# An antibody against the acidic face of CopZ

One glutamate of the target, the copper chaperone CopZ from Syntrophothermus, sits ringed by antibody arginines in the starting model. It belongs to an acidic helix flanked by loops. Every structure here, and every gain, loss or tie in binding, is computed rather than measured.

Target sequence: MSEYKACQKATVKVVNVEGDSICERRKDHMKSMVLKVRGMTCMHCKANVEQALMQMSGVKEAEVHLQKGEVSVTFDDAVVDLEEIREEIEEIGYEVEG

Starting antibody Fv: VH: QVQLVQSGAEVKKPGSSVKVSCKASGGSFSFFSISWVRQAPGQGLEWMGWIVAINGNTNYAQKFQGRVIITADESSNTAYMELNSLKSEDTAVYYCAKRGPRVRIGGRGRRIRGFDIWGQGTMVTVSS VL: DIVLTQTPLSLPVSLGDQASISCRSSQSVLYSGRKNSFHWYLQKPGQSPKLLIYKVSNRASGVPDRFSGSGSGTDFTLKISRVEAEDLGVYFCSQRLSPLRTTFGAGTKLELK

Here is the predicted structure of the unmutated complex.
């Protein structure tokens, strides 16, 4: 009989069909956001931002839309939050709106 | 454990230019900014500007616009600061500096945005 | 650019005294979700500056708990509860806001009476 342990961050306690308490990864902790970003004026800007974000733990997808001045990001909010993502973009020289 | 190692002291004449180097060792600064800060003898700290190595983006303090050029060579992990049209009041120690890694604040990783890592400084003396 | 005004410029103390250094910014340093990009540095003679307090109140690694920072908006304070000899030097306040420009206060020299 395995010992019960408290669920870790990014998991939640659930009850299965037999009434057992188990830990499973939260389905809703993945978030997708679009950030408005100024100063991205070339193709190197797209690659640089995407590479910088993809190196962050918890970021699953990052895509720059140069024509719109937007960055689409999908991330695990138990690992990284939106402010960390904004900070990373700003630290490489761009301005994040809103 | 990134360290910033700067080029050696220089003596310059008024009207000339100086170019100081700052090499990162023990890591890469491809995704980090490098700032330049100077300090005249007996005076305070004066931020000159910064560069993001990966994209070459720069931002200069207004006082130095038109006289300072900050560049980076990502392949050598080296940033450069060039100051033109030197005057005696440009006599100072010139530092490069960068922010440290993310730290936990309230359970989240945050950039401290302060300069945690400094070069040893480069004395530039401008005299006739 | 944001101007930081430090007071006093010179602070004579005896060892064991409490010390308090003020820094006032010309504009609020609050910024969309990235509040308090405000820092303190200590520079000892012949050394590079050293980060002391970051984001207003967080002590850098190895900084003793006799140092504390506080403030918000435009008014910030660094306190030393009991000054020791290794605390002597020049203290600088600093801010960094978008577009990631940095400014420093003029410095406060903490020195023995």
């Amino acid at each position: 009989m395995s010992e019960y342990k408290a669920c870790q961050k990014a998991t939640v306690k659930v009850v299965n069909v037999e009434g057992d308490s188990i830990c499973e990864r939260r389905k809703d902790h993945m978030k997708s956001m679009v950030l408005k970003v100024r100063g991205m004026t070339c193709m190197h800007c797209k690659a640089n931002v995407e590479q910088a974000l993809m190196q962050m733990s918890g970021v699953k997808e990052a895509e720059v839309h140069l024509q719109k001045g937007e960055v689409s990001v999908t991330f695990d909010d138990a690992v990284v939050d939106l402010e960390e993502i904004r900070e990373e973009i700003e630290e490489i020289g761009y301005e994040v709106e809103g | 454990q990134v360290q910033l190692v700067q080029s050696g002291a220089e003596v310059k004449k008024p009207g000339s230019s100086v170019k100081v180097s700052c090499k990162a060792s023990g890591g890469s600064f491809s995704f980090f900014s490098i700032s330049w800060v100077r300090q005249a003898p007996g005076q305070g700290l004066e931020w000159m500007g910064w560069i993001v190595a990966i994209n070459g983006n720069t931002n200069y303090a207004q006082k130095f616009q038109g006289r300072v050029i900050i560049t980076a060579d990502e392949s050598s992990n080296t940033a450069y600061m060039e100051l033109n049209s030197l005057k005696s009041e440009d006599t100072a120690v010139y530092y490069c500096a960068k922010r440290g890694p993310r730290v936990r604040i309230g359970g989240r990783g945050r950039r401290i945005r302060g300069f945690d890592i400094w070069g040893q400084g480069t004395m530039v003396t401008v005299s006739s | 650019d944001i101007v930081l005004t430090q007071t006093p410029l010179s602070l004579p103390v005896s060892l064991g005294d409490q010390a308090s250094i003020s820094c006032r910014s010309s504009q609020s340093v609050l910024y969309s979700g990235r509040k308090n990009s405000f820092h303190w540095y200590l520079q000892k003679p012949g050394q590079s500056p050293k980060l002391l307090i970051y984001k207003v109140s967080n002590r850098a690694s190895g900084v003793p708990d006799r140092f504390s920072g506080s403030g918000s908006g435009t008014d910030f304070t660094l306190k030393i509860s009991r000054v020791e000899a290794e605390d002597l030097g020049v203290y600088f306040c600093s801010q960094r806001l978008s577009p990631l420009r940095t400014t420093f206060g003029a410095g406060t020299k903490l020195e023995l009476k």

Numbering runs sequentially along each chain. Antibody residues are marked heavy or light, and unmarked residues belong to the target.

The ringed glutamate is E91. Heavy CDR-H3 and the light chain supply positive charges to it and to D81, E84, E87, E88 and E90, while CDR-H2 meets I92, G93 and Y94. Each mutant is built on, and compared with, the best design so far, called the current lead.

## CDR-H3 against the helix

For binding to the target, heavy R113S is predicted to be beneficial. The arginine forms salt bridges with E90 and E91, whereas serine only grazes E87. Elsewhere, heavy R102 lets go of E84 and E87, but heavy R111 and light K55 engage E84, and heavy R108 reaches the A78 backbone. A small residue may let this arginine-crowded loop settle more comfortably. This mutant becomes the current lead.

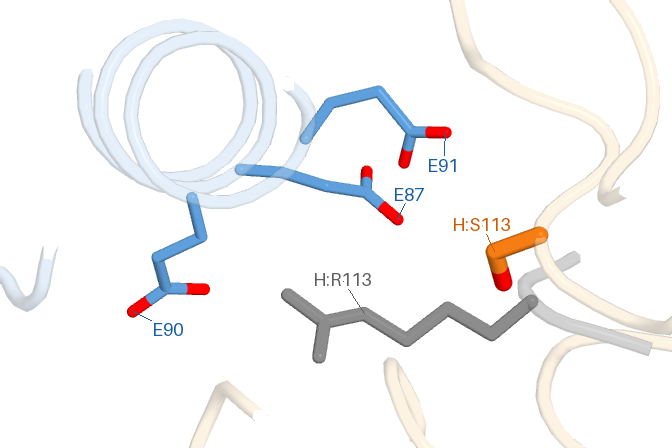
Heavy R113S near E87, E90 and E91, with the old side chain gray, the new one orange and target residues blue. These views use one predicted model apiece and draw its polar contacts as dashes; the discussion ignores those that don't recur across predictions.

## CDR-H2 and the loops beside the helix

According to the structural model, heavy N55K + heavy R108N greatly decreases binding. Heavy N55 hydrogen-bonds to Y94 and the I92 backbone, while lysine merely rests against G93 and Y94. Heavy R108 holds A78, V79 and D81, which the shorter asparagine fails to do. Either loss could be responsible, and the lead stays.

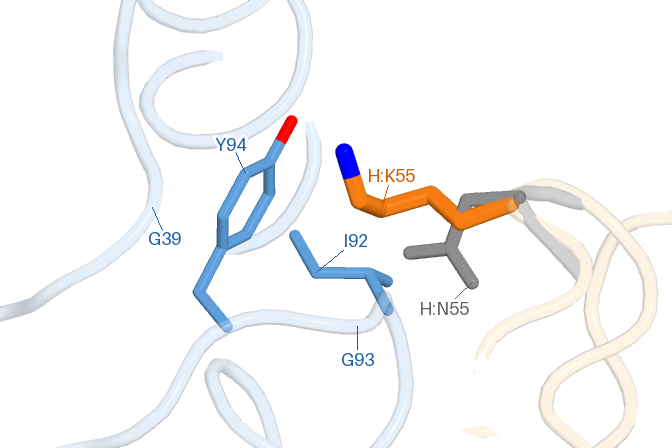
Heavy N55K near G39, I92, G93 and Y94, with the old binder laid onto the new pose.

For heavy N55S + heavy R110P + light Y31M, the predicted result is a loss relative to the current lead. Serine gives up the hydrogen bonds of heavy N55, and the pose shifts, bringing CDR-H2 toward G39, H44 and C45 as heavy V52 leaves I92. Proline drops a faint contact with E84, and neither residue at light 31 makes lasting contact. Heavy N55 may help set the pose, although it is not tested alone.

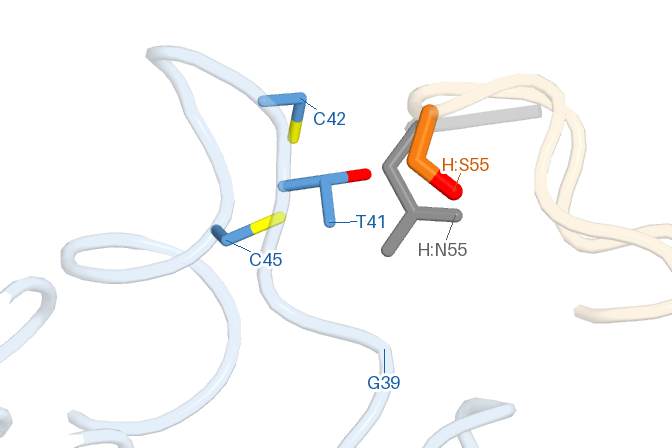
Heavy N55S near G39, T41, C42 and C45, with the old binder laid onto the new pose.

## The light chain along the helix

What light S98A does to predicted binding is leave it about as is. Neither serine nor alanine touches the target steadily here, so removing the hydroxyl appears to cost little. Serine is retained.

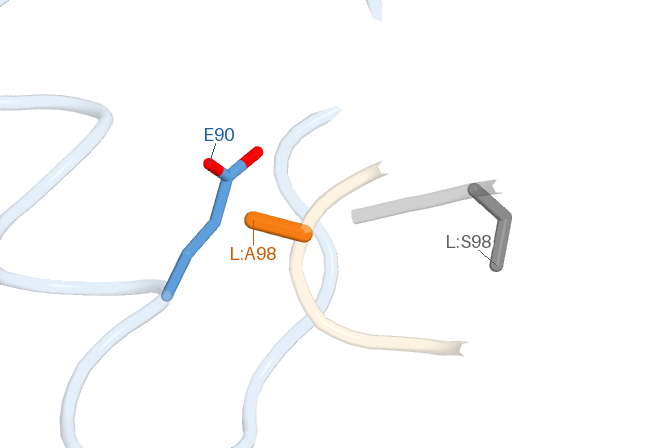
Light S98A near E90, with the old binder laid onto the new pose.

Heavy R110I + light L100N is expected to be beneficial for binding. Isoleucine packs against E84, which the arginine only brushes; a glutamate's methylene groups offer nonpolar surface despite its charge. In CDR-L3, asparagine trades leucine's packing on G93 for a hydrogen bond to the E90 backbone. Light S98 now bonds to E90 too, and light R34 leans on R86. The two replacements share the credit and are carried forward.

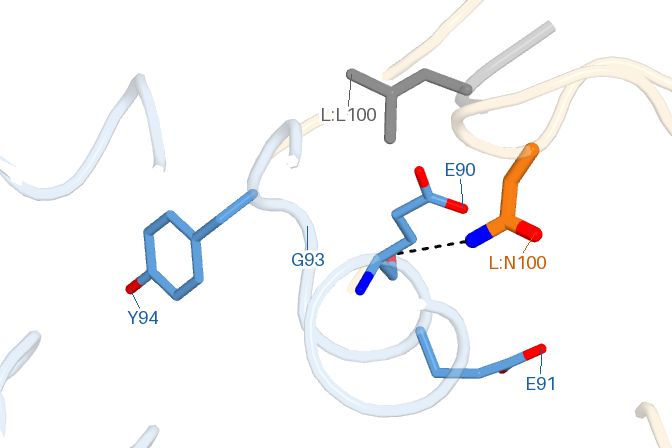
Light L100N near E90, E91, G93 and Y94.

In the model, light K55R sharply decreases binding. This CDR-L2 lysine bridges both E84 and E87, whereas arginine keeps only E87. Despite new salt bridges elsewhere, heavy I110 loses E84, heavy G109 loses V79 and heavy N55 loses the I92 backbone. The charge is unchanged, so the bulkier guanidinium group probably fits poorly. Lysine stays.

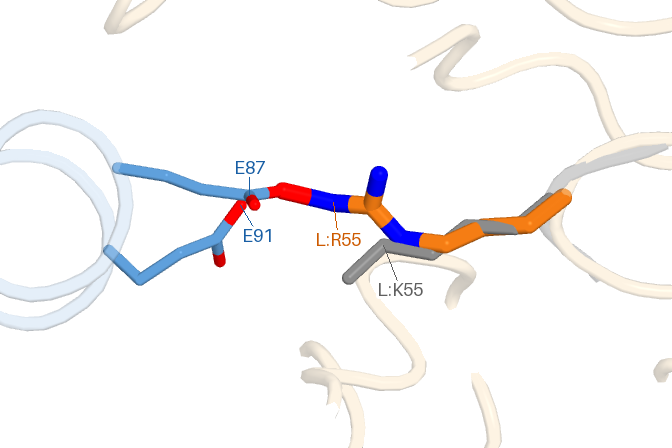
Light K55R near E87 and E91, with the old binder laid onto the new pose.

## The CDR-H3 tip and CDR-L1

For heavy G109D, the computed result is a gain in binding over the current lead. Glycine offers only a backbone hydrogen bond to V79. Aspartate keeps it, adds hydrogen bonds to the side chain and backbone of S57, and packs against V80. An acid can evidently suit an acidic target where it finds local hydrogen-bond donors. The replacement joins the lead.

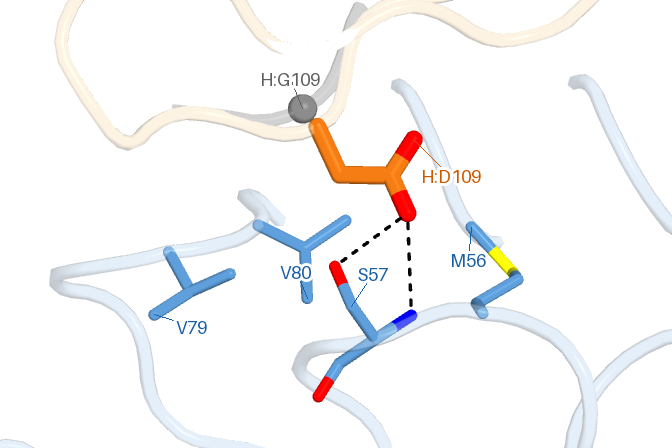
Heavy G109D near M56, S57, V79 and V80.

Light G33S is predicted to leave binding essentially unchanged. The glycine skims E83 and R86, and serine makes no lasting contact. Heavy R108 picks up a salt bridge with D81 without evident benefit, and the mutant is set aside.

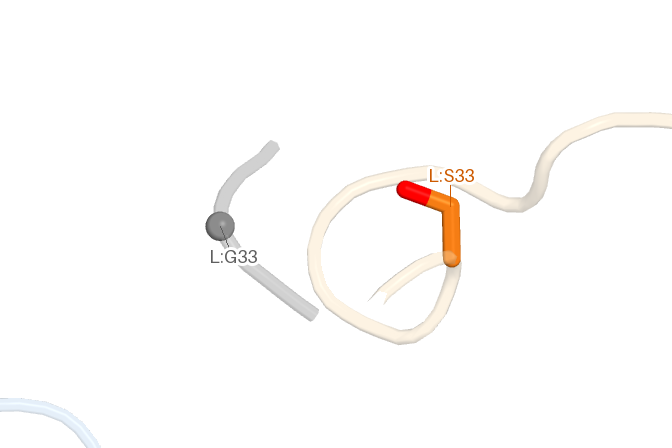
Light G33S, with the old binder laid onto the new pose and no target residue close enough to draw.

For modelled binding, heavy R108V + heavy R111H + light S37N is strongly detrimental. Valine cannot reproduce the hydrogen bonds from heavy R108 to the D77 and A78 backbones. Histidine packs and hydrogen-bonds among the glutamates but lacks the salt bridge from heavy R111 to E88. The light-chain asparagine adds only a glancing contact with E87. Losing the arginines is the likely cost, though their shares cannot be separated, and the lead keeps both.

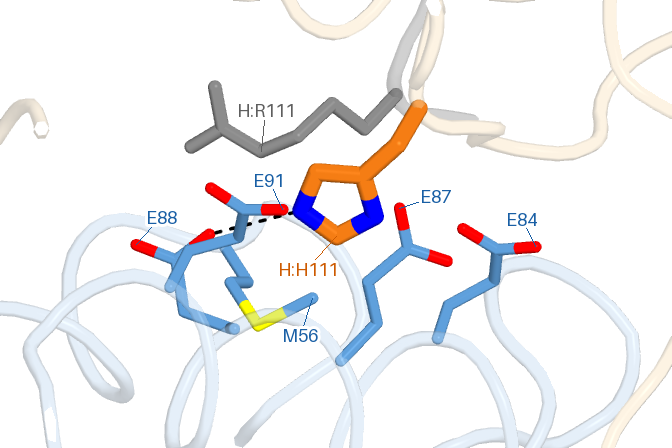
Heavy R111H near M56, E84, E87, E88 and E91.

According to the model, heavy R102K + heavy D109W decreases binding. Lysine preserves the salt bridge to E88 but not the arginine's packing on M56. Tryptophan keeps the backbone bond to V79, yet only rests on S57 and loses V80. Heavy R108 also releases A78. Retaining charge and adding bulk seem not to make up for these specific contacts, and neither replacement is kept.

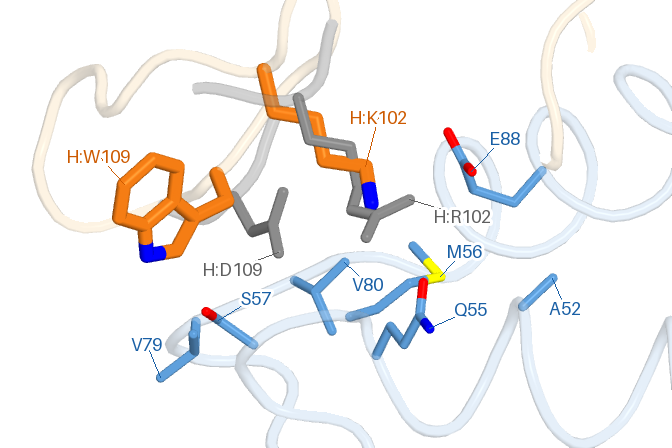
Heavy D109W and heavy R102K near M56, S57, V79, V80 and E88.

## CDR-H2, CDR-L1 and the helix between them

For heavy W50F + heavy I54T + light G33P, the prediction is rough parity with the current lead. Phenylalanine covers G93 as tryptophan does, suggesting that either ring serves here. The other replacements remove only marginal contacts, with N48 and with E83 and R86. Light R96 gains E87 while light S98 loses E90. The lead is unchanged.

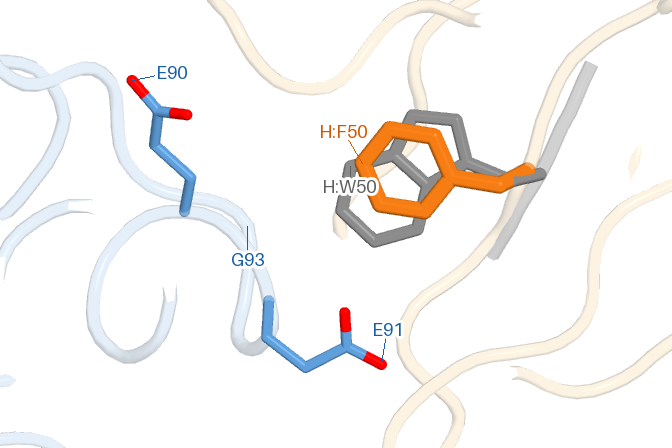
Heavy W50F near E90, E91 and G93.

What heavy I110L + light G33L does to computed binding is weaken it. Leucine at heavy 110 still packs against E84, and leucine at light 33 finds no steady partner. The contacts do not explain the loss, especially as heavy R108 and light R96 gain salt bridges. Both replacements are dropped.

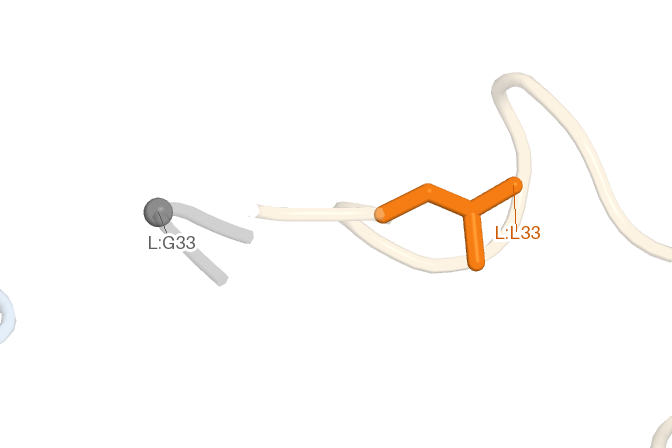
Light G33L, with the old binder laid onto the new pose and no target residue close enough to draw.

Heavy N57K + heavy R104I + light G33K is predicted to be beneficial. At heavy 57, a hydrogen bond to the G93 backbone gives way to packing against G93 and Y94. Heavy 104 skims S57 before and after, and light K33 has no stable contact. The new packing may help, as may the relocation of positive charge, but no replacement is isolated. All three enter the lead.

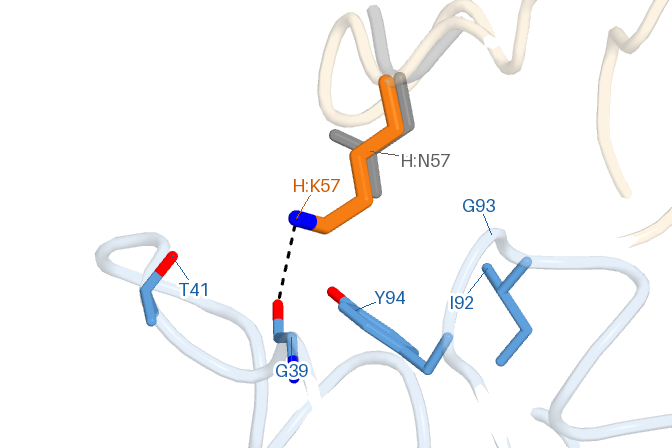
Heavy N57K near G39, T41, I92, G93 and Y94.

In the model, heavy W50F + heavy S113Y drastically decreases binding. In the lead, heavy W50 lies against E91 and G93, and heavy S113 hydrogen-bonds to E87. The mutant cannot be placed reliably, so its contacts are unknown. Because heavy W50F is tolerated in an earlier combination, suspicion falls on the bulky tyrosine, although the background has since changed. The lead stands.

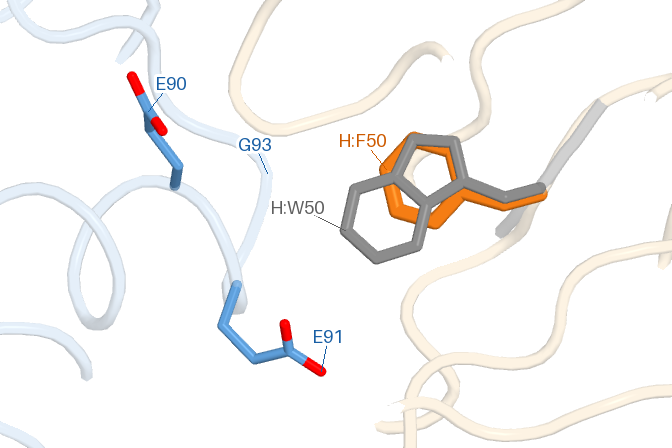
Heavy W50F near E90, E91 and G93, with the mutant laid onto the earlier design's pose.

## CDR-H1 and the contact with E84

For heavy S33V, the modelled result is a loss of binding relative to the current lead. This CDR-H1 serine hydrogen-bonds to E91, and valine, with no hydroxyl, scarcely reaches it. Heavy W50 and heavy R111 also stop packing on E91, and light R34 loses its salt bridge with E83. A small donor seems to suit this spot, so serine stays.

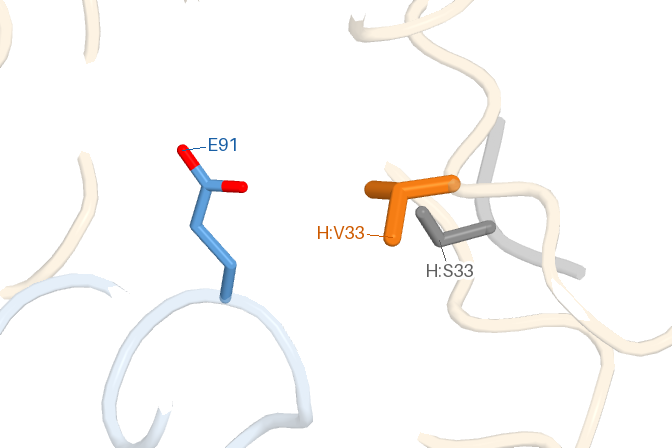
Heavy S33V near E91.

Heavy I110V is expected to leave binding about as it is. Valine packs against E84 just as isoleucine does. Both branch at the beta carbon, unlike leucine, which may matter, though leucine is only tried alongside another replacement. Isoleucine remains.

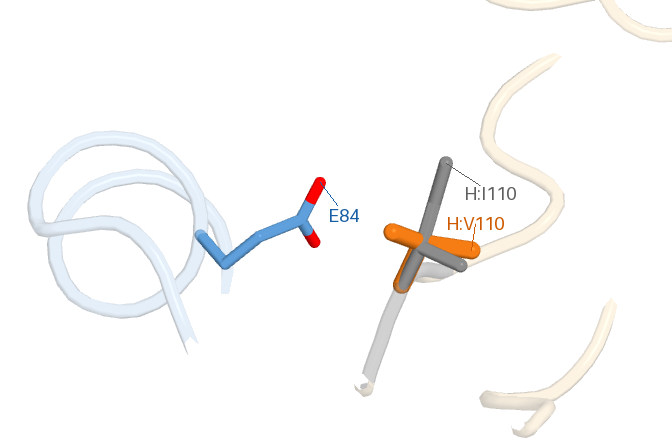
Heavy I110V near E84.

For predicted binding, heavy F31K is neutral. Phenylalanine rests on A52, while lysine makes no lasting contact, so this peripheral packing appears to contribute little. The replacement is not adopted.

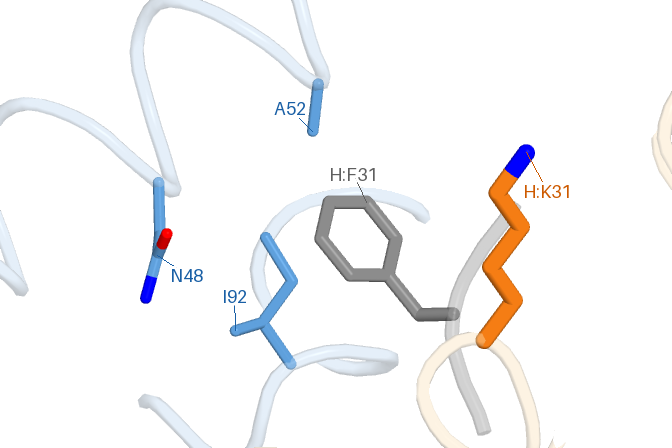
Heavy F31K near N48, A52 and I92.

## What the target wants

The best design carries heavy N57K + R104I + G109D + R110I + R113S and light G33K + L100N. Its interface is modelled with confidence, and it is predicted to bind far better than the start.

Final sequence: VH: QVQLVQSGAEVKKPGSSVKVSCKASGGSFSFFSISWVRQAPGQGLEWMGWIVAINGKTNYAQKFQGRVIITADESSNTAYMELNSLKSEDTAVYYCAKRGPRVIIGGRDIRISGFDIWGQGTMVTVSS VL: DIVLTQTPLSLPVSLGDQASISCRSSQSVLYSKRKNSFHWYLQKPGQSPKLLIYKVSNRASGVPDRFSGSGSGTDFTLKISRVEAEDLGVYFCSQRLSPNRTTFGAGTKLELK

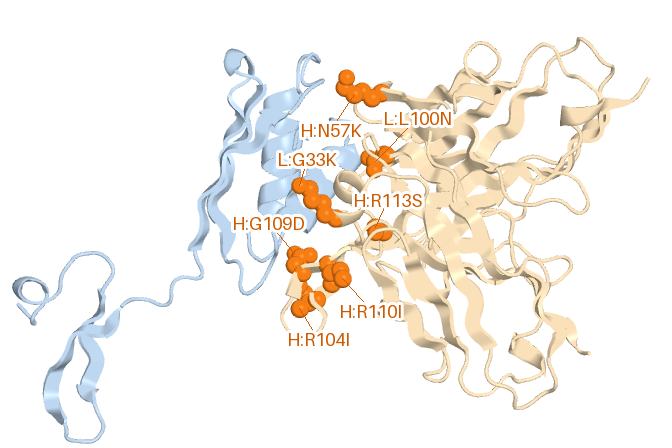
The final complex, with the target pale blue, the binder pale orange and side chains that differ from the start shown as orange spheres.

The predictions favor well-placed positive charges along the acidic helix: heavy R99 at E91, heavy R102 and R111 at E88, light R34 and R96 at E90, and lysine specifically at light 55, bridging E84 and E87. Between these they favor small hydrogen-bonding residues, with heavy S33 at E91, heavy S113 at E87 and light N100 at the E90 backbone. Isoleucine or valine at heavy 110 suits the surface of E84.

At one end of the site, the favored arrangement has heavy R108 bonding to the D77 and A78 backbones and heavy D109 engaging S57, V79 and V80. At the other, heavy N55 bonds to the I92 backbone, while an aromatic ring at heavy 50 and lysine at heavy 57 cover G93. Heavy 31 appears more forgiving.

The predictions argue against arginine at light 55 or heavy 113 and valine at heavy 33. Less certainly, because the evidence comes from combined replacements, they argue against bulky aromatics at heavy 109 or 113 and against replacing heavy N55, R102, R108 or R111. On this acidic surface, the fit of each charge appears to matter more than the number of arginines.